Editing a minibinder against a DUF2283 protein

A methionine stands out on one strand of the target, a DUF2283 domain-containing protein from Frankiaceae. It is the only one in the binding site, where it keeps company with alanines, leucines and polar loops.

Target sequence: MRSLYDPDRDSLLIDLAGEGAEAAVSTEICDVYFKNGAVALLLDEDGKLLAVNIMGVGQVLPSGVAERWRE

The starting minibinder, 86 residues long: MRARVIVMRKRGRIFPIFHLDDPSILLPPNMAFTEEEAREIIGEFAREFGDAEVELEIDSSISAEGVVRELEKGGPKILSVRVVDN

The two are predicted to dock like this:
């Protein structure tokens, strides 16, 4: 499992399989409201979850949790 | 290289999504608040991947002409455009 944080966009990708997110063939945006944030699910051909992408980490995650990933 | 470029609108936000046929390249999903921001993200993709052959799928509420123009400025060849309703 790996995580990739982009500070310019304040986004965090959690790749559950490690280097598995590149294999995604579809992306589903979670239909949950976050003010200035979003969560996407990256799926393989069988609809299995490869990675989670958190856009607007400070808007989606609790502040203590968000600061851990920004390191 | 073949790229599927998907431009979604959901809850007033726009998500440019890039699926490439190269398994060594990861482009995480993006979020934009305006069509202009979305086109800027797409322009960054087009400049970096100027040799890409693009299949575009785009929400009917977003200007396909503007996105196509932005892609073509950067160099990619557009193979198809599919307009979808969400």
């Amino acid at each position: 499992m790996r995580s990739l944080y982009d500070p310019d966009r304040d986004s965090l990708l959690i790749d559950l399989a490690g280097e598995g997110a590149e294999a995604a063939v579809s992306t589903e945006i979670c239909d949950v409201y976050f003010k200035n944030g979003a969560v996407a699910l990256l799926l393989d051909e069988d609809g299995k979850l490869l990675a989670v992408n958190i856009m607007g980490v400070g808007q989606v995650l609790p502040s203590g949790v968000a600061e851990r990933w920004r390191e | 290289m073949r790229a599927r470029v998907i431009v979604m609108r959901k809850r007033g936000r726009i998500f440019p999504i890039f699926h490439l046929d190269d398994p060594s390249i990861l482009l995480p999903p993006n979020m934009a608040f305006t069509e202009e921001e979305a086109r800027e993200i797409i322009g960054e993709f087009a400049r970096e991947f100027g040799d890409a052959e693009v299949e575009l799928e785009i929400d009917s509420s977003i200007s396909a002409e503007g996105v196509v123009r932005e892609l073509e400025k950067g160099g990619p060849k557009i193979l198809s455009v599919r307009v979808v309703d969400n």

All the structures and binding effects here come from computation rather than measurement.

At the start, binder F15 and M31 touch that methionine, target M55. The binder's second strand, including F15, I17 and H19, meets the target stretch from A24 to I29, and the following binder loop reaches target R9, L13 and N53. Each step edits the parent sequence, meaning the best design so far.

Q: Tell me plainly whether F15->Y + H19->M + P29->N + F33->T helps or harms predicted binding.

A: It harms it badly. In the parent sequence, binder F15 rests against target I29, A38 and M55, and binder H19 hydrogen-bonds to target A24 and T27. Binder P29 sits among target T27, A40, L42 and N53, while binder F33 meets target N36. The variant cannot be placed reliably on the target, and no single edit can be blamed.

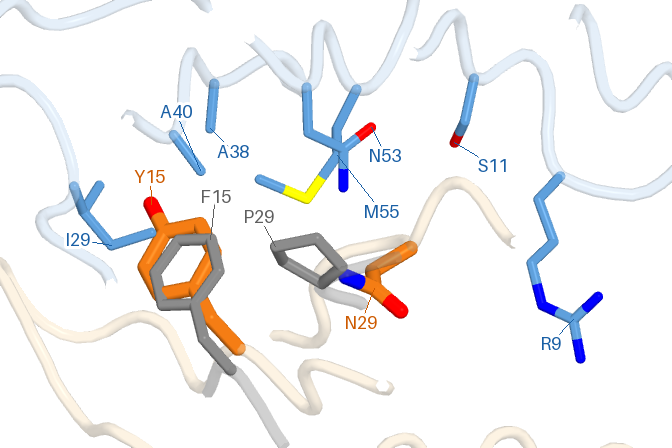
Binder P29->N and F15->Y near target I29, A38, A40, N53 and M55, with old side chains gray, new ones orange and target residues blue. These views use one predicted model apiece and draw its polar contacts as dashes; the text goes by what most predictions agree on, which may be fewer bonds.

Q: Is the H19->L + M31->V variant a weaker or stronger partner for the target?

A: Far weaker, the prediction suggests, and again no trustworthy complex emerges. Leucine lacks the hydrogen-bonding ring of binder H19, and valine is shorter than binder M31, which reaches from its loop to target G37 and M55. Either loss could matter.

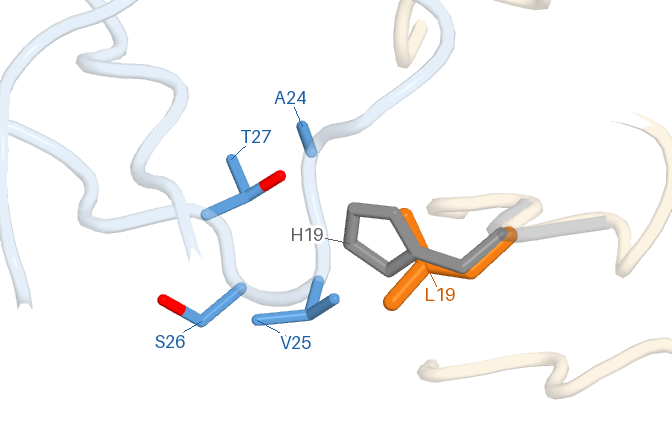
Binder H19->L, laid onto the parent's pose, beside target A24, V25, S26 and T27.

Q: Is P29->M an upgrade over the parent sequence for binding?

A: No, it's a predicted downgrade. This loop position keeps its backbone hydrogen bond to target N53, adds one to S11 and trades contact with L42 for M55. Elsewhere, binder H19 loses touch with target V25. The contacts do not clearly explain the drop, though proline's rigidity may help shape the loop.

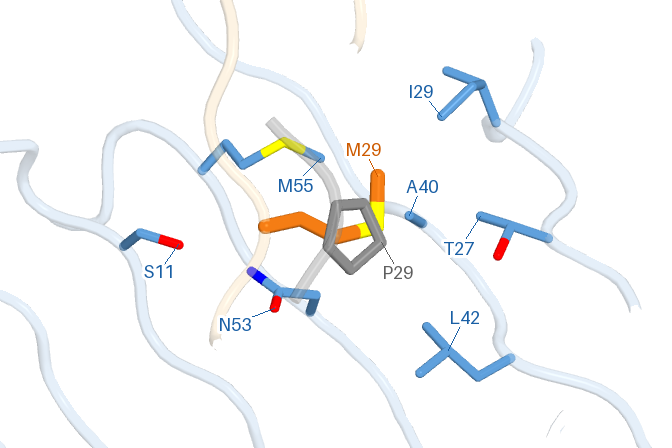
Binder P29->M among target S11, T27, A40, L42, N53 and M55.

Q: Does R13->K reduce the binder's affinity for the target?

A: No, it raises the predicted affinity. On the second strand, arginine hydrogen-bonds to the backbone of target F34. Lysine does too, but also bonds to the backbone of target G37 and lies against N36. Binder R11 gains packing against target D31 and V32. Lysine's compact charged tip probably fits this loop's backbone oxygens better. The edit joins the parent sequence.

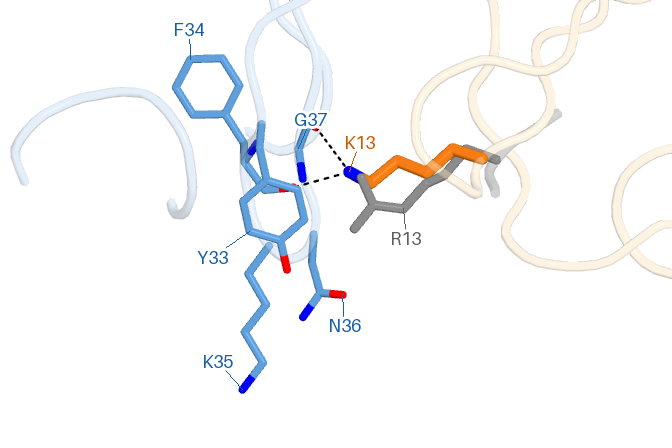
Binder R13->K beside target F34, N36 and G37.

Q: Does the I6->E + P23->H variant hold on to the target more tightly?

A: Seemingly not; its modelled grip loosens greatly. Binder position 6, on the first strand, has no lasting target contact before or after, and loop position 23 only grazes target E22 either way. Yet binder H19 loses its hydrogen bonds to target A24 and T27. The effect looks indirect, perhaps because a new charge unsettles the binder's strands.

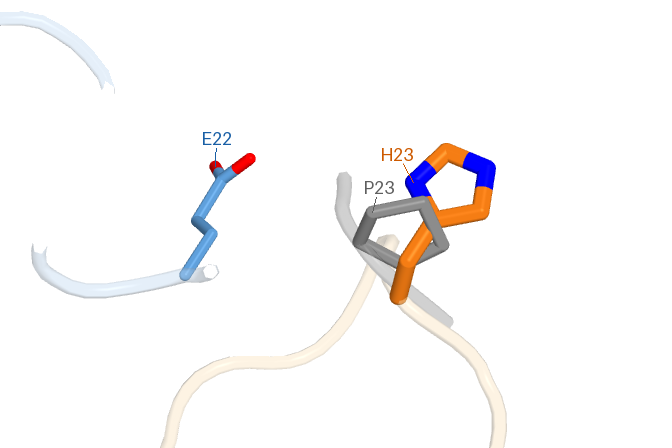
Binder P23->H near target E22.

Q: I would appreciate your view: does K13->Q make the binder stick better?

A: No, it makes predicted binding worse. Glutamine merely brushes target N36, and the hydrogen bonds to the backbone of target F34 and G37 disappear. A new salt bridge between binder K10 and target D31 apparently cannot compensate. This target loop seems to prefer a long, positive side chain.

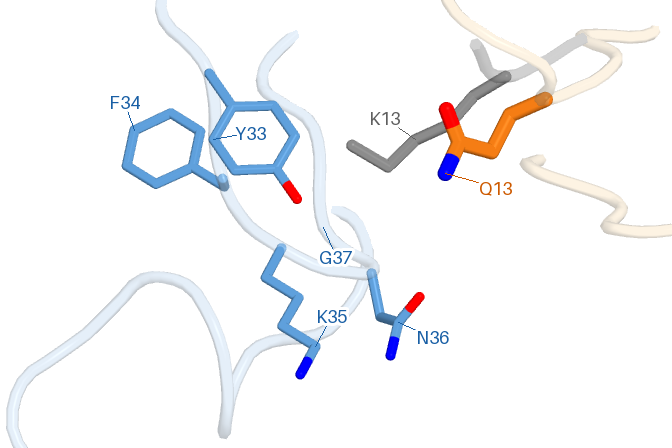
Binder K13->Q beside target F34, N36 and G37.

Q: Plainly, does L26->N help or harm binding?

A: It harms predicted binding. Leucine in this binder loop leans on A21 and E22 of a target helix, whereas asparagine only skims target L13. Binder P29 also loses contact with target A40. A polar amide is probably a poor substitute for leucine's nonpolar surface.

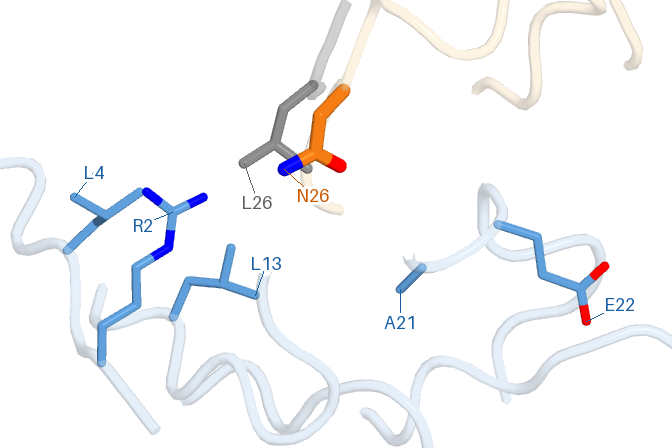
Binder L26->N near target L13, A21 and E22.

Q: Is the I17->P variant a weaker or stronger partner?

A: Weaker, by the prediction. Proline still touches target T27, but binder L26 shifts from target A21 and E22 to L42, and binder P29 leaves target A40. Proline lacks a backbone amide hydrogen and suits strands poorly, so it may distort the second strand and the loop beyond.

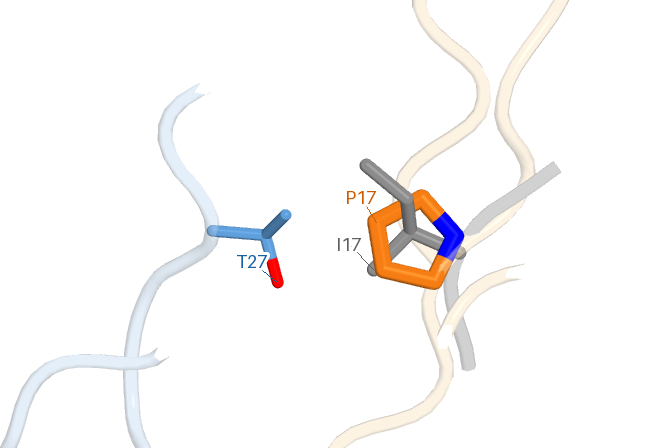
Binder I17->P beside target T27.

Q: Is P23->H + N30->R an upgrade over the parent sequence?

A: Yes, it's a predicted upgrade, and both loop edits carry forward. Histidine now settles against target E22 and A23, where proline hardly reaches E22. Arginine keeps contact with target R9 but gives up asparagine's hydrogen bond and brings like charges together. The histidine's contacts offer the easier explanation, though neither edit is isolated. Its presence here also points suspicion at I6->E in the earlier pair.

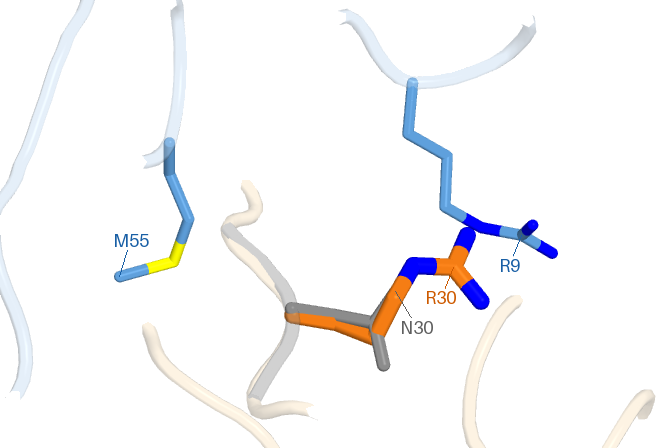
Binder N30->R near target R9 and M55.

Q: Does K10->M + K13->M + R30->K + M31->I reduce affinity?

A: Yes, it sharply reduces predicted affinity, leaving no dependable bound arrangement. The methionines remove positive charges beside target D31 and the backbone of F34 and G37. The other edits reshape side chains facing target R9 and M55. Losing the lysine at binder position 13 is a plausible contributor, given K13->Q.

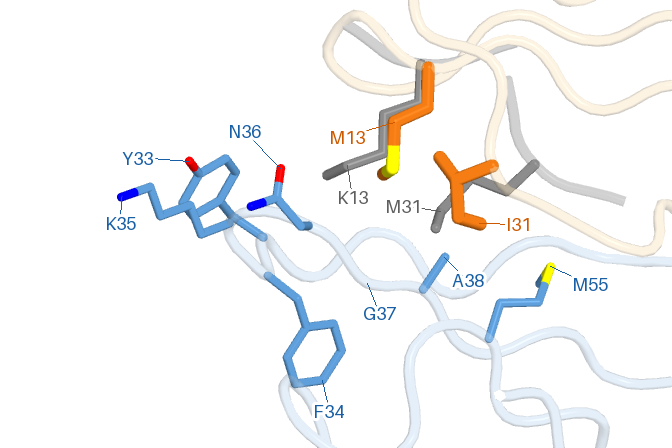
Binder M31->I and K13->M, laid onto the parent's pose, near target F34, N36, G37 and M55.

Q: Does the M8->Q + P28->L + E72->K + I78->L variant hold on more tightly?

A: Seemingly yes, in the model, and all four edits enter the parent sequence. At binder loop position 28, proline scarcely meets target N53, while leucine presses against both L13 and N53. Binder I17 gains target I29, although binder P29 loses target A40 and N53. Binder position 8 stays marginal near target I29, and positions 72 and 78 make no persistent contact. Added nonpolar packing by the leucine at 28 is a likely but unproven cause.

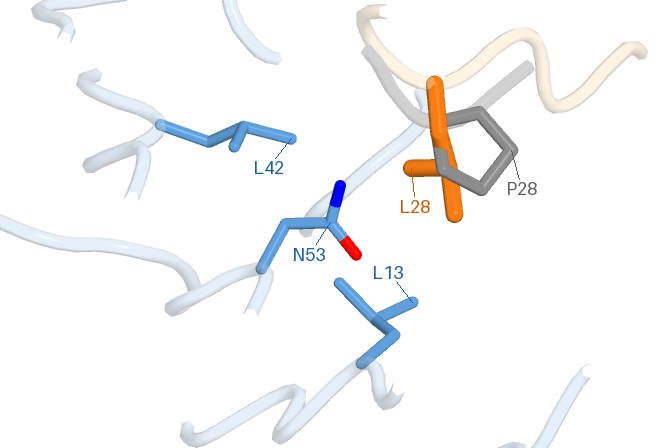
Binder P28->L near target L13, L42 and N53.

Q: What is your view of I17->L: does it make the binder stick better?

A: No, predicted binding gets much worse. Leucine keeps target T27 but loses I29. Binder R4, K10 and H19 also lose their hydrogen bonds to the target backbone at V25, I29 and A24, respectively. Isoleucine branches close to the backbone and favors strands, so it may align this edge as neither leucine nor proline can.

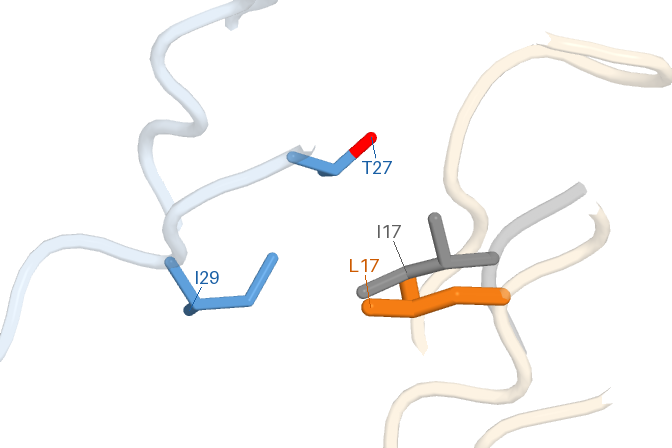
Binder I17->L beside target T27 and I29.

Q: Tell me plainly whether H19->F helps or harms binding.

A: It harms predicted binding severely. Phenylalanine still covers target A24 through T27, but the hydrogen bonds to T27 and the A24 backbone vanish. Binder H23 also comes away from target E22 and A23. A ring alone appears insufficient here without histidine's polar nitrogens.

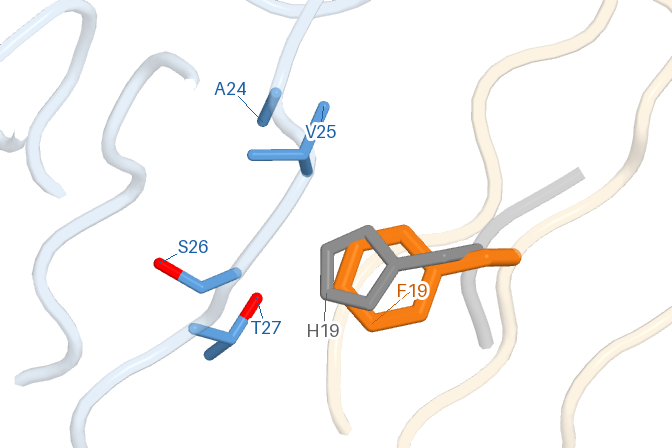
Binder H19->F against target A24, V25, S26 and T27.

Q: Is the L26->M variant a weaker or stronger partner?

A: Apparently neither, as predicted binding is about the same. Methionine keeps leucine's contacts with target A21 and E22 and adds L4. The position seems to tolerate this nonpolar replacement better than asparagine. The parent sequence retains leucine.

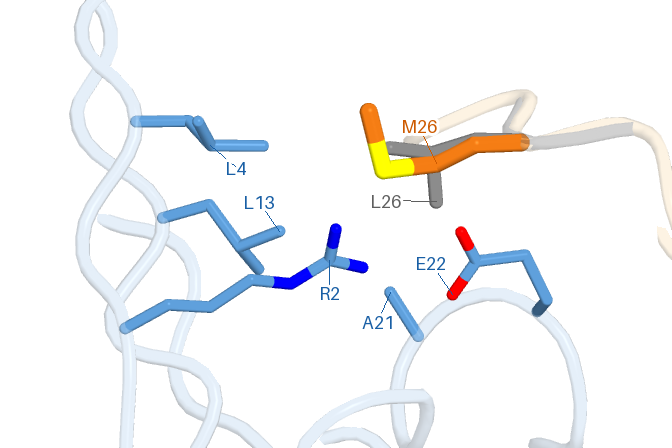
Binder L26->M near target L4, A21 and E22.

Q: Is R11->M + F15->I + L26->Y + L28->V an upgrade?

A: No, it's a large predicted downgrade. Binder loop position 11 loses its salt bridge and hydrogen bond to target D31, along with contact with Y33. Isoleucine at 15 keeps target I29 but misses A38 and M55. Tyrosine at 26 trades target E22 for L13 and L42, and valine at 28 only grazes target S11 and N53. Lost charge pairing and shorter side chains may both contribute.

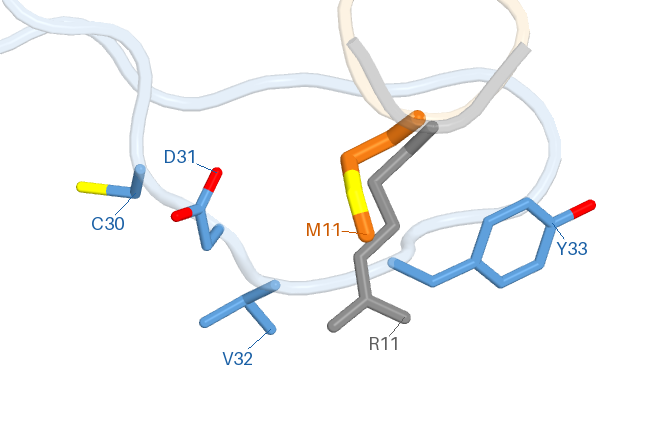
Binder R11->M beside target D31, V32 and Y33.

Q: Does R30->L + F33->L reduce affinity?

A: Yes, it reduces predicted affinity. Leucine at binder position 30 still touches target R9, now without the like charge, and binder P29 regains its backbone hydrogen bond to target N53. However, leucine at 33 hardly reaches target N36, where phenylalanine rests. The missing ring may outweigh those gains, or the arginine may be more useful than it looks.

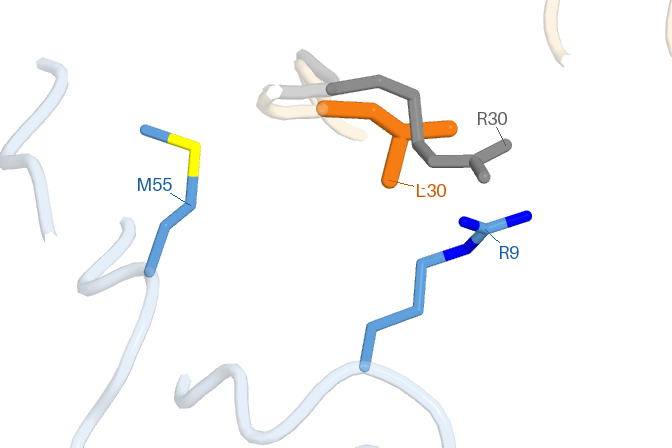
Binder R30->L near target R9 and M55.

Q: Does the D21->E + H23->P variant hold the target more tightly?

A: Seemingly not; its computed grip loosens. Neither acid at binder loop position 21 stays in contact with the target. Restoring proline at 23 exchanges packing against target E22 and A23 for a faint touch on E22. That fits a useful role for histidine, though D21->E could act indirectly.

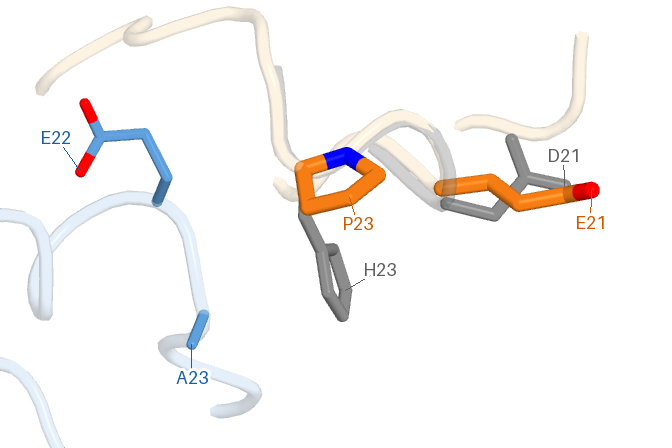
Binder H23->P and D21->E with target E22 and A23.

Q: In your view, does K13->F + F15->L + L26->V + M31->F make the binder stick better?

A: No, predicted binding is far worse, and the variant's placement is uncertain. Phenylalanine's side chain cannot reproduce lysine's hydrogen bonds to target F34 and G37. Binder positions 15 and 26 shrink opposite target M55 and A21, respectively, while a rigid ring replaces flexible methionine beside target G37. Their effects cannot be separated.

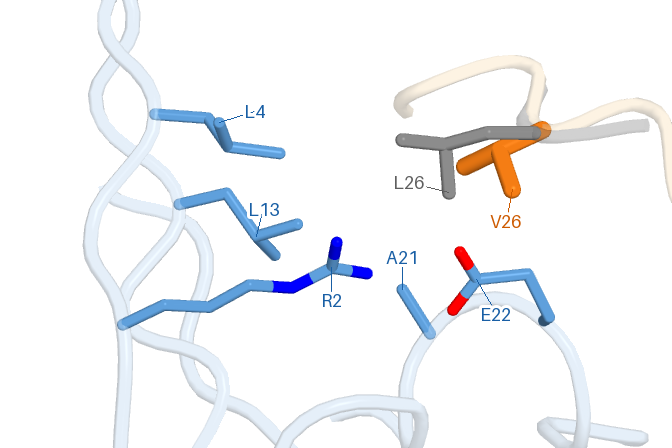
Binder L26->V near target L13, A21 and E22.

The best design carries M8->Q + R13->K + P23->H + P28->L + N30->R + E72->K + I78->L and is predicted to bind far better than the start, with a confidently modelled interface.

Final sequence: MRARVIVQRKRGKIFPIFHLDDHSILLLPRMAFTEEEAREIIGEFAREFGDAEVELEIDSSISAEGVVRELKKGGPKLLSVRVVDN

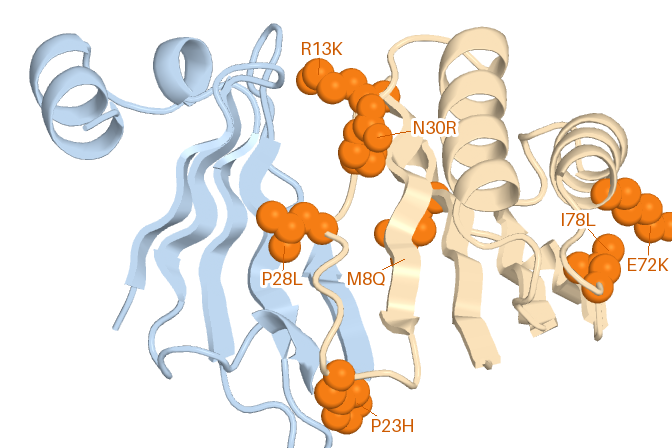
The final complex, with the target pale blue, the binder pale orange and side chains that differ from the start as orange spheres.

The predictions favor a binder that hydrogen-bonds to this target's backbone and packs closely alongside it. Single edits give the clearest support to binder K13 for target F34 and G37, binder I17 for target T27 and I29, and binder H19 for target A24 and T27. In the binder loop, they favor leucine or methionine at 26 and proline over methionine at 29.

Contacts and grouped edits suggest, less firmly, keeping binder R11 opposite target D31, binder F15 and M31 around target M55, and binder F33 by target N36. They likewise support binder H23 against target E22 and A23, and binder L28 against target L13. The predictions discourage removing the charge at binder position 13, swapping the isoleucine at 17 for proline or even leucine, making position 19 nonpolar, or placing a small polar side chain at 26.